How can a nanobody cover a patch of oily side chains while also satisfying the charged groups around it? That is the problem posed by this site, a stretch of helix, strand and loop on a transcriptional regulatory family protein from Actinomycetes, possibly a single domain of it.

Target sequence: MIRDGREVHLTPTEWSMLAVLVRNRGKLVGQKELLHEVWGPAYSSETHYLRVYLAQLRRKLEIDPAHPKHLLTEAGMGYRFQE

Starting nanobody: QVQLVESGGGLVQAGGSLRLSCAASGRTSSIHSMGWFRQAPGKEREIVGAIISSIDVAYYADSVRGRVTISRDYAQNTVYLQMNSLKPEDTAVYYCAADTGAYVYNGLAPEAFDYWGQGTQVTVSS

Computed backbone of the complex, before any changes:
């Protein structure tokens, strides 16, 4: 379960990544698309940023970050927000 | 197709509190996130905070963090900005904004929001 957002502080980058994933809830968002949306068109290969920020979002929003229910990785393809 | 109307602004002494409201109407199901911005005279419009409509997760700018809370009334399509411990530097016109667009680079920049209210004045006296 996602924690109550009123008790969680997000950075601007964390907000942007979450907002993109939630806007596309239930659907896969590819790595390049997510980098582009969050960091801009100059970012296309920095996929490790996605892993770092997803881990940070899971720590802040998932009940159990090690077994996420909402912020899911689709290995080699991208990420998905599941309601 | 979305209309936003702010209310609740006014004059308050430093250290006081004020709650702003933003009522949304029209095609409100298209709103992905709502933001509160402010603009002091001679300054650029700046983010105060934002909330993702579907999950109620919020962001707060460093200048107000710990002093403001964004909340929602789903039934009334209304977003609130509760401001506490107000300072004279919080004096500004406060704007509500909605993001209904397909793509944004940073969901916190003014350019990421395609609908705006008319603004409500908040004045904090020392």
């Amino acid at each position: 379960m996602i924690r109550d957002g009123r008790e969680v502080h997000l950075t601007p980058t964390e907000w942007s990544m979450l907002a993109v994933l939630v806007r596309n809830r239930g659907k896969l968002v590819g790595q390049k698309e997510l980098l582009h949306e969050v960091w801009g068109p100059a970012y296309s290969s920095e996929t490790h940023y996605l892993r770092v920020y997803l881990a940070q979002l899971r720590r802040k929003l998932e009940i159990d970050p090690a077994h996420p229910k909402h912020l899911l990785t689709e290995a080699g393809m991208g990420y998905r927000f599941q309601e | 197709q979305v209309q936003l109307v702010e209310s609740g602004g006014g004059l308050v002494q430093a250290g006081g509190s004020l709650r702003l409201s933003c009522a949304a109407s029209g095609r409100t199901s298209s709103i992905h996130s709502m933001g509160w911005f402010r603009q002091a005279p001679g300054k650029e419009r700046e983010i105060v905070g934002a909330i993702i409509s579907s999950i109620d997760v919020a962001y707060y700018a460093d200048s107000v963090r710990g002093r403001v809370t964004i909340s929602r009334d789903y039934a009334q399509n209304t977003v609130y900005l509760q401001m506490n411990s107000l300072k004279p530097e919080d004096t500004a016109v406060y704007y509500c904004a909605a993001d209904t667009g397909a793509y944004v680079y940073n969901g916190l920049a003014p350019e990421a929001f395609d609908y705006w209210g008319q603004g409500t004045q908040v004045t904090v006296s020392s």

Numbering runs sequentially along each chain, without an antibody scheme. All structures and effects on binding described here come from computer prediction, not from experiment.

At the outset, the binder's CDR2 lays I52, I55, V57 and Y59 across an apolar target surface that includes L10, W15, L18 and V22. From CDR3, L108 rests on target P12 and W15, and D99 forms a salt bridge with target R23. All changes are to the binder, and each candidate is built from and compared with the best design so far.

What does S53W/D56G do in CDR2?

Result: The pair is predicted to be advantageous and is carried forward. Neither S53 nor W53 holds a steady target contact. D56 grazes target D4, G5 and R6, while G56 grazes only D4 and G5. Removing a negative charge near D4 may ease repulsion, but the contacts cannot assign credit to either change.

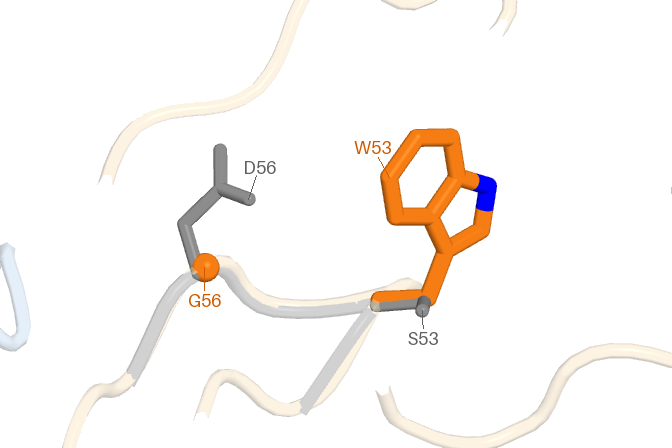
D56G and S53W, with no target residue near enough to draw; close-ups show old side chains in gray, new ones in orange and target residues in blue. These views use one predicted model apiece and draw its polar contacts as dashes; the text follows the consensus of the predictions, so the two can differ.

How does I55F, also in CDR2, fare?

Result: Computed binding goes down. I55 sits against target L18, V22 and F81, and the phenylalanine keeps these partners while adding I2. An aromatic ring is chemically reasonable among such apolar groups, so the contacts leave the loss unexplained.

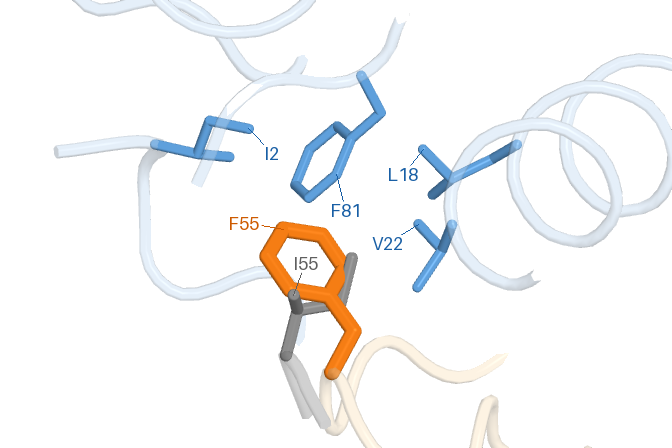
I55F with target I2, L18, V22 and F81.

What happens when I55F/Y105R alters CDR2 and CDR3 together?

Result: This candidate is inferior by the score. F55 retains L18, V22 and F81 and reaches target M1 and R3. Y105 lies against target E37 and G40, with a hydrogen bond between its backbone and that of E37, whereas R105 only brushes E37. Opposite charges nearby do not guarantee a salt bridge.

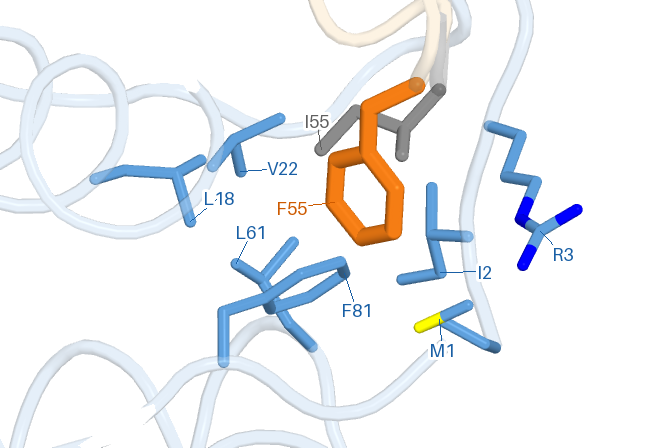
I55F among target M1, I2, R3, L18, V22, L61 and F81.

What follows from S33F/L108V, in CDR1 and CDR3?

Result: The pair is expected to hurt badly. S33 touches target W15, and F33 extends to A19 and R23 as well. The shorter V108 keeps P12 but loses W15. Elsewhere, binder I52 leaves A19 and I55 leaves L18 and V22. New contacts, including a salt bridge from binder R72 to target D4, apparently cannot make up for the disturbed apolar packing.

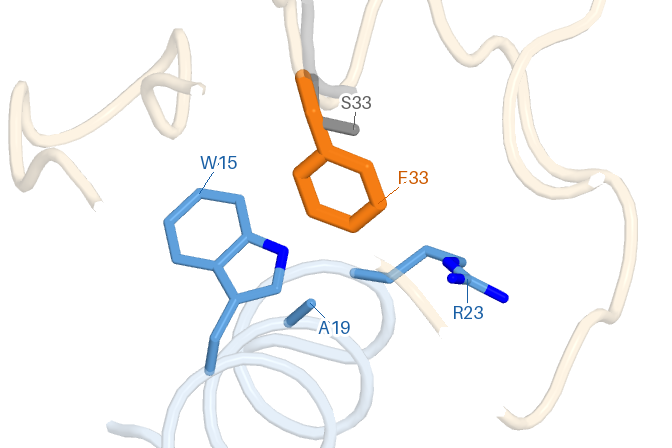
S33F with target W15, A19 and R23.

How does the interface respond to S33Y/A50L/I55Y/A58Y?

Result: Computed binding falls sharply, and the model cannot place the binder with confidence. In the best design so far, S33 and A50 touch target W15, A58 skims it, and I55 meets L18, V22 and F81. Enlarging all of them may overcrowd the surface, though no single change can be blamed.

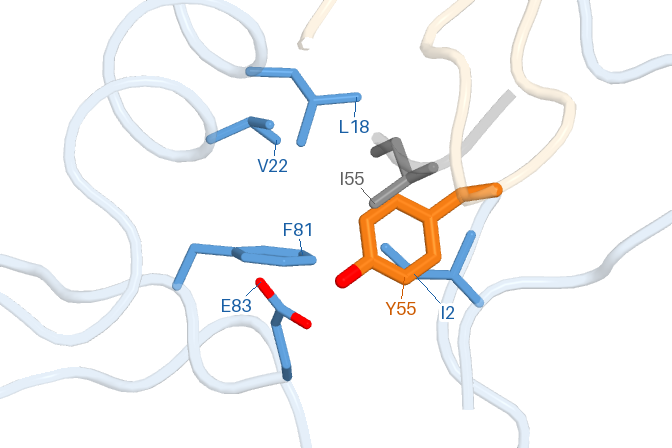
I55Y with target I2, L18, V22, F81 and E83.

What is the effect of G56Y in CDR2?

Result: It is predicted to be damaging. The glycine only skirts target D4 and G5, while the tyrosine settles against G5. Glycine allows backbone shapes that other residues find costly, and that freedom may be worth more here than the added contact.

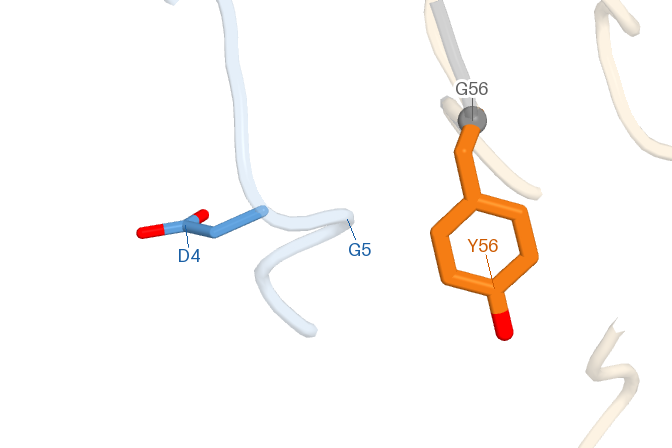
G56Y beside target D4 and G5.

What about I55Y by itself?

Result: The candidate is inferior by the score. Y55 meets the same target L18, V22 and F81 as the isoleucine. Binder S54 gains a hydrogen bond to target R25, and target D4 gains a backbone hydrogen bond with G56 and a salt bridge with R72. A hydroxyl may suit this oily patch poorly, but phenylalanine also loses in this background, so that cannot be the whole reason.

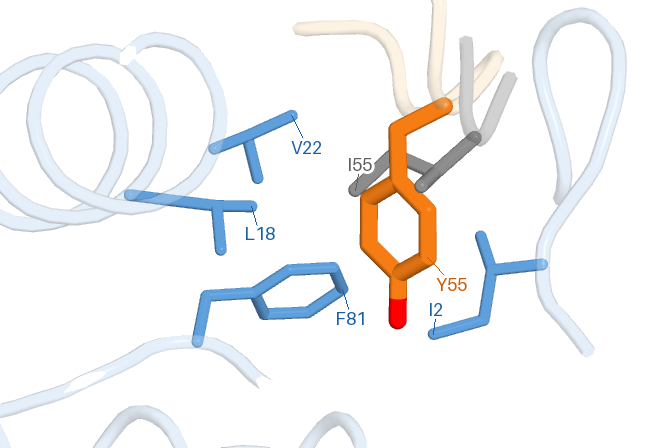
I55Y with target I2, L18, V22 and F81.

Where does H32E/S54F/V104A/Y105V, spanning all three CDRs, lead?

Result: Computed binding goes up, and this becomes the best design so far. E32 stays against target R23, as the histidine does, and adds a salt bridge to R25. Where S54 only grazes V22 and R25, F54 packs against both and against E83.

In CDR3, A104 keeps just a faint touch on target E37, giving up the valine's other light contacts, and V105 loses the tyrosine's hold on E37 and G40. Binder N106 now hydrogen bonds to R23 and E37, perhaps because smaller neighbours let it approach. The gain belongs to the set as a whole.

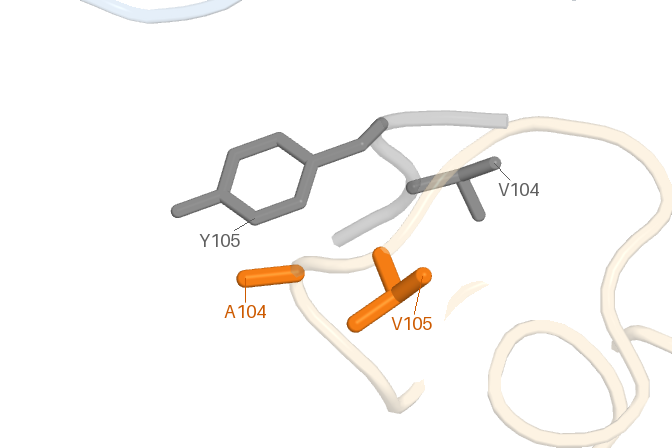
Y105V and V104A, with the old binder laid onto the new pose and no target residue near enough to draw.

What does L108N do in CDR3?

Result: It is predicted to be severely damaging. Leucine covers target P12 and W15, while asparagine loses W15 and hardly reaches P12. The two side chains are similar in size, which suggests that these rings favor a hydrocarbon partner over a polar amide.

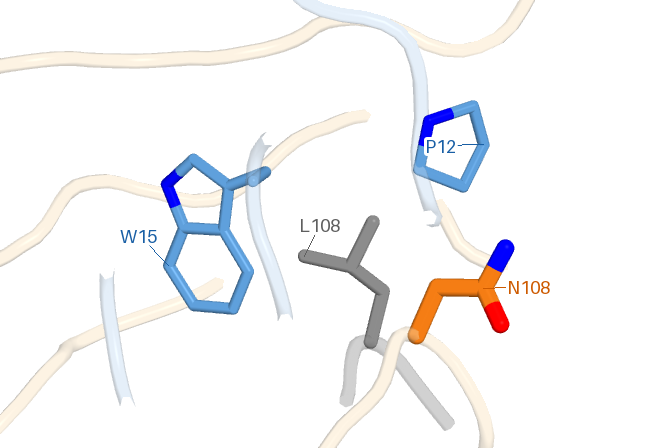
L108N with target P12 and W15.

How does I55F fare in the present background?

Result: Here it is expected to help, and it is kept. F55 holds the isoleucine's partners, target L18, V22 and F81, and adds L61 and H70. Binder F54 trades V22 and R25 for H70, V57 gains V8 and H9, and I52 lets go of V22.

The same change is unfavorable before H32E/S54F/V104A/Y105V, when the ring reaches toward the target's N-terminus. Its neighbours, plausibly F54, seem to determine how it seats, so a rejected change can merit retesting once its surroundings differ.

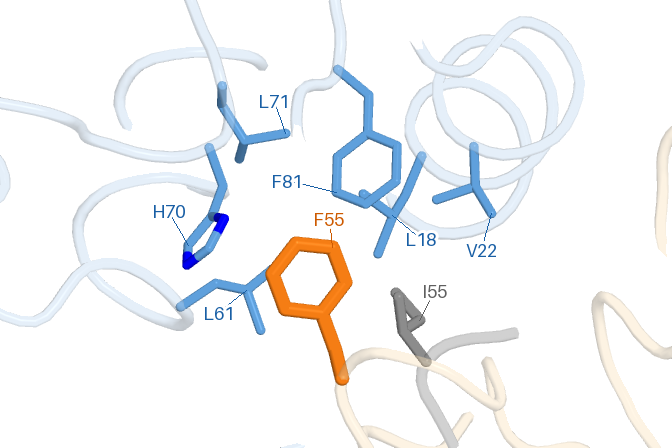
I55F among target L18, V22, L61, H70, L71 and F81.

What comes of F54H/Y59S in CDR2?

Result: Computed binding drops steeply. F54 lies against target H70, F81 and E83, but H54 merely brushes R25. S59 touches L10 and W15 and hydrogen bonds to the L10 backbone, yet gives up the tyrosine's contact with P12. Binder F55 also loses L61 and H70, consistent with the adjacent phenylalanines supporting each other.

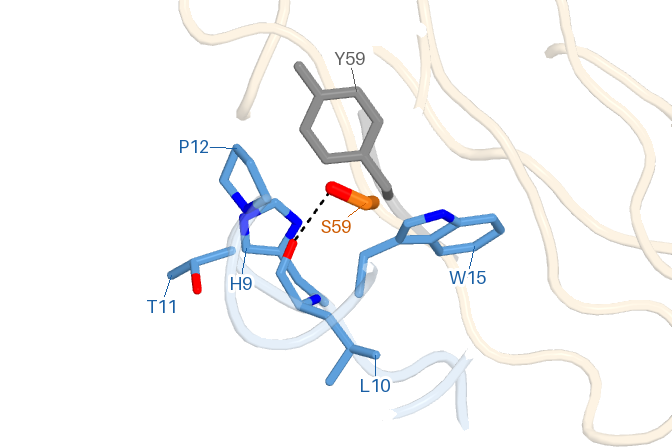
Y59S with target H9, L10, T11, P12 and W15.

What does A50V/I52L/Y59K/L108D do around target W15?

Result: The set is expected to hurt. V50 still touches W15, and L52 keeps W15 and L18 but drops A19. K59 keeps W15 without P12, and D108 loses steady contact with both. The pose shifts. Charged groups probably suit this apolar surface poorly, although their effects cannot be separated from the other changes.

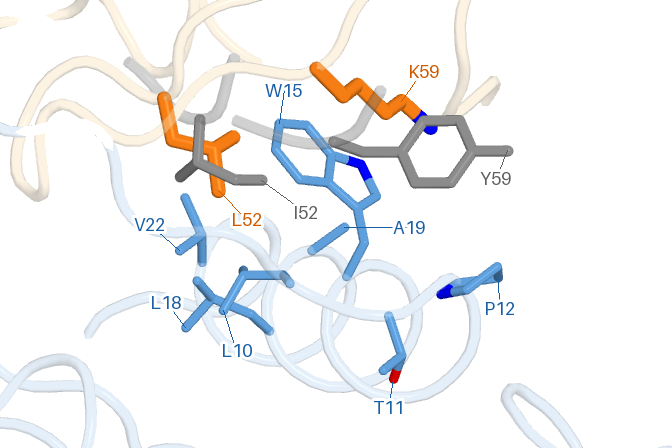
I52L and Y59K with target L10, T11, P12, W15, L18, A19 and V22.

How does A50S/G101N, in CDR2 and CDR3, compare?

Result: It is far inferior by the score. Local contacts look much the same, with position 50 on target W15 and position 101 grazing R23. The pose moves, however, and binder V57 loses target M1 and H9, while framework Y60 loses H9. Added polarity beside W15 or the loss of a flexible glycine could be responsible.

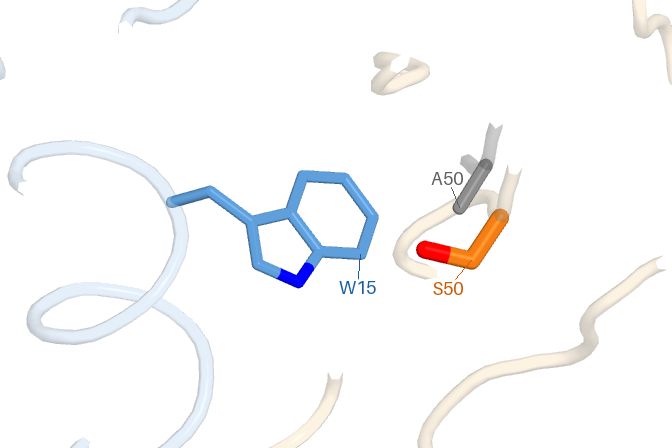
A50S beside target W15.

What happens with Y59R alone?

Result: A large fall in binding is predicted. Arginine touches target P12 and W15 just as tyrosine does. Binder I52 regains V22, but S33 loses W15 and V57 loses M1 and H9. A flexible, charged chain can apparently reach the same partners without giving the support of the tyrosine.

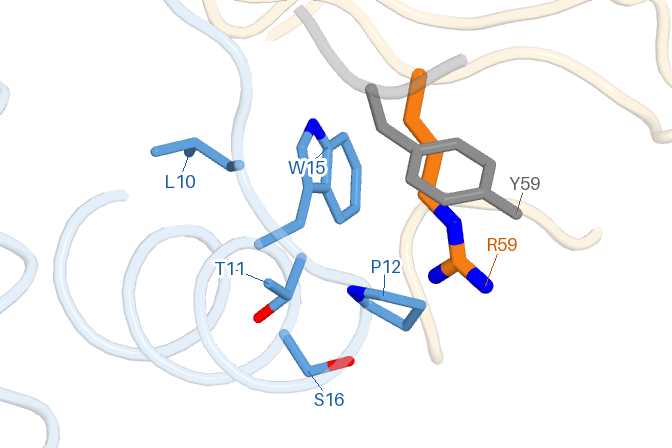
Y59R with target L10, T11, P12, W15 and S16.

And what of Y59F/G101S?

Result: This pair is predicted to be strongly damaging. F59 keeps target P12 and W15, and S101 presses on R23, which the glycine only grazes. Binder V57 again loses M1 and H9. Either the tyrosine hydroxyl or the glycine may matter, and the contacts do not say which.

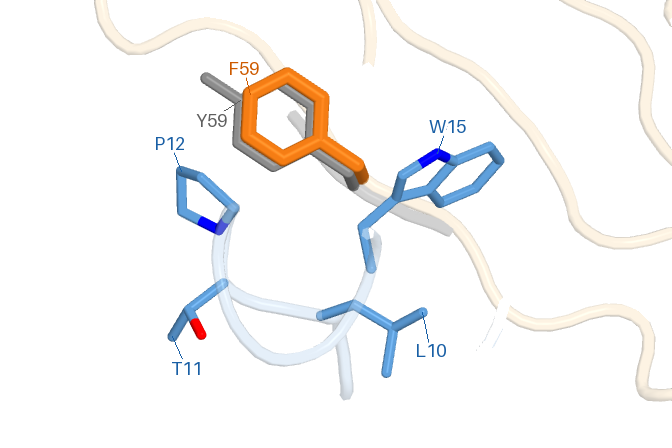
Y59F with target L10, T11, P12, W15 and S16's preceding helical turn.

What does E32H, restoring the original CDR1 residue, do?

Result: It is superior by the score and is carried forward. The salt bridge to target R25 disappears, but H32 keeps R23, packs against V22 and hydrogen bonds to the V22 backbone. Binder I52 regains V22, and the A112 backbone bonds to R23. A close fit seems to outweigh the charge pair, suggesting that H32E was not the source of the earlier gain.

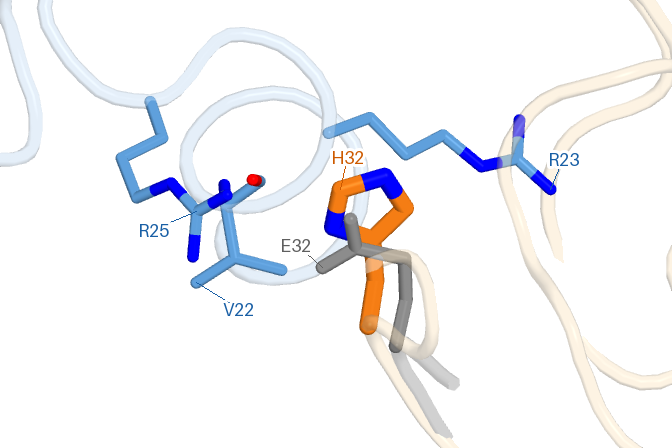
E32H with target V22, R23 and R25.

What is the outcome of F55L/V57E/Y59K/D99F?

Result: Computed binding goes down heavily, and no reliable pose emerges. The changes remove the F55 ring from its pocket, put a charge where V57 meets target L10 and L61, replace Y59 beside P12, and take away the carboxylate that pairs with R23. Any of these could contribute.

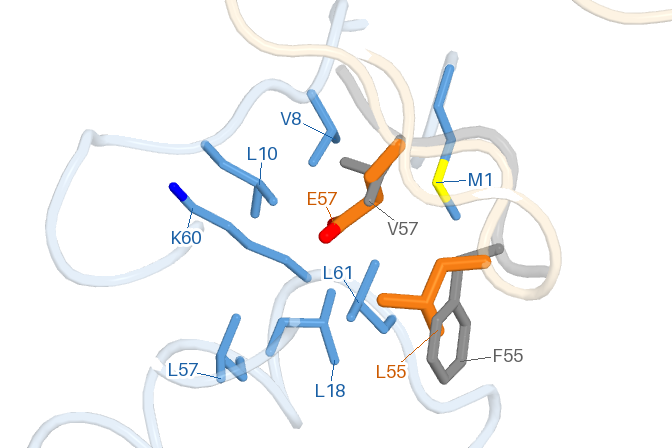
F55L and V57E, laid onto the earlier design's pose, with target M1, V8, L10, L18, L57, K60 and L61.

The best design overall is the candidate produced by E32H. It differs from the start by S53W/S54F/I55F/D56G/V104A/Y105V, is far superior by the score, and has a confidently modelled interface.

Final sequence: QVQLVESGGGLVQAGGSLRLSCAASGRTSSIHSMGWFRQAPGKEREIVGAIIWFFGVAYYADSVRGRVTISRDYAQNTVYLQMNSLKPEDTAVYYCAADTGAYAVNGLAPEAFDYWGQGTQVTVSS

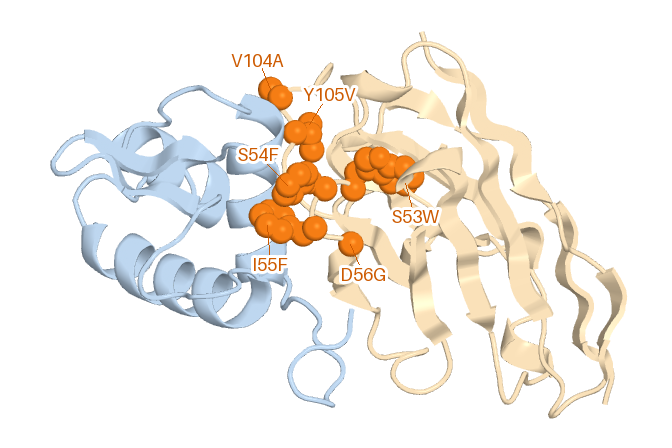
The final complex, with the target in pale blue, the binder in pale orange and side chains that differ from the start as orange spheres.

For this target, the predictions favor an apolar CDR2. Binder I52 covers target W15, L18, A19 and V22, while V57 lies against L10 and L61. F55 fits among L18, L61, H70, L71 and F81, but is favored only in a background that includes F54. Around target P12 and W15, the preference is for leucine at binder position 108 and tyrosine at 59, with small residues retained at 33 and 50.

At the polar rim, the favored design surrounds target R23 with the D99 salt bridge, H32 and CDR3 backbone hydrogen bonds, while N106 bonds to the backbone of S16 and E37. It keeps glycine at binder positions 56 and 101, though 101 is never changed alone. The predictions argue against adding charged or polar groups beside P12 and W15, enlarging several residues around W15 at once, and assuming that an extra contact or salt bridge makes a better design.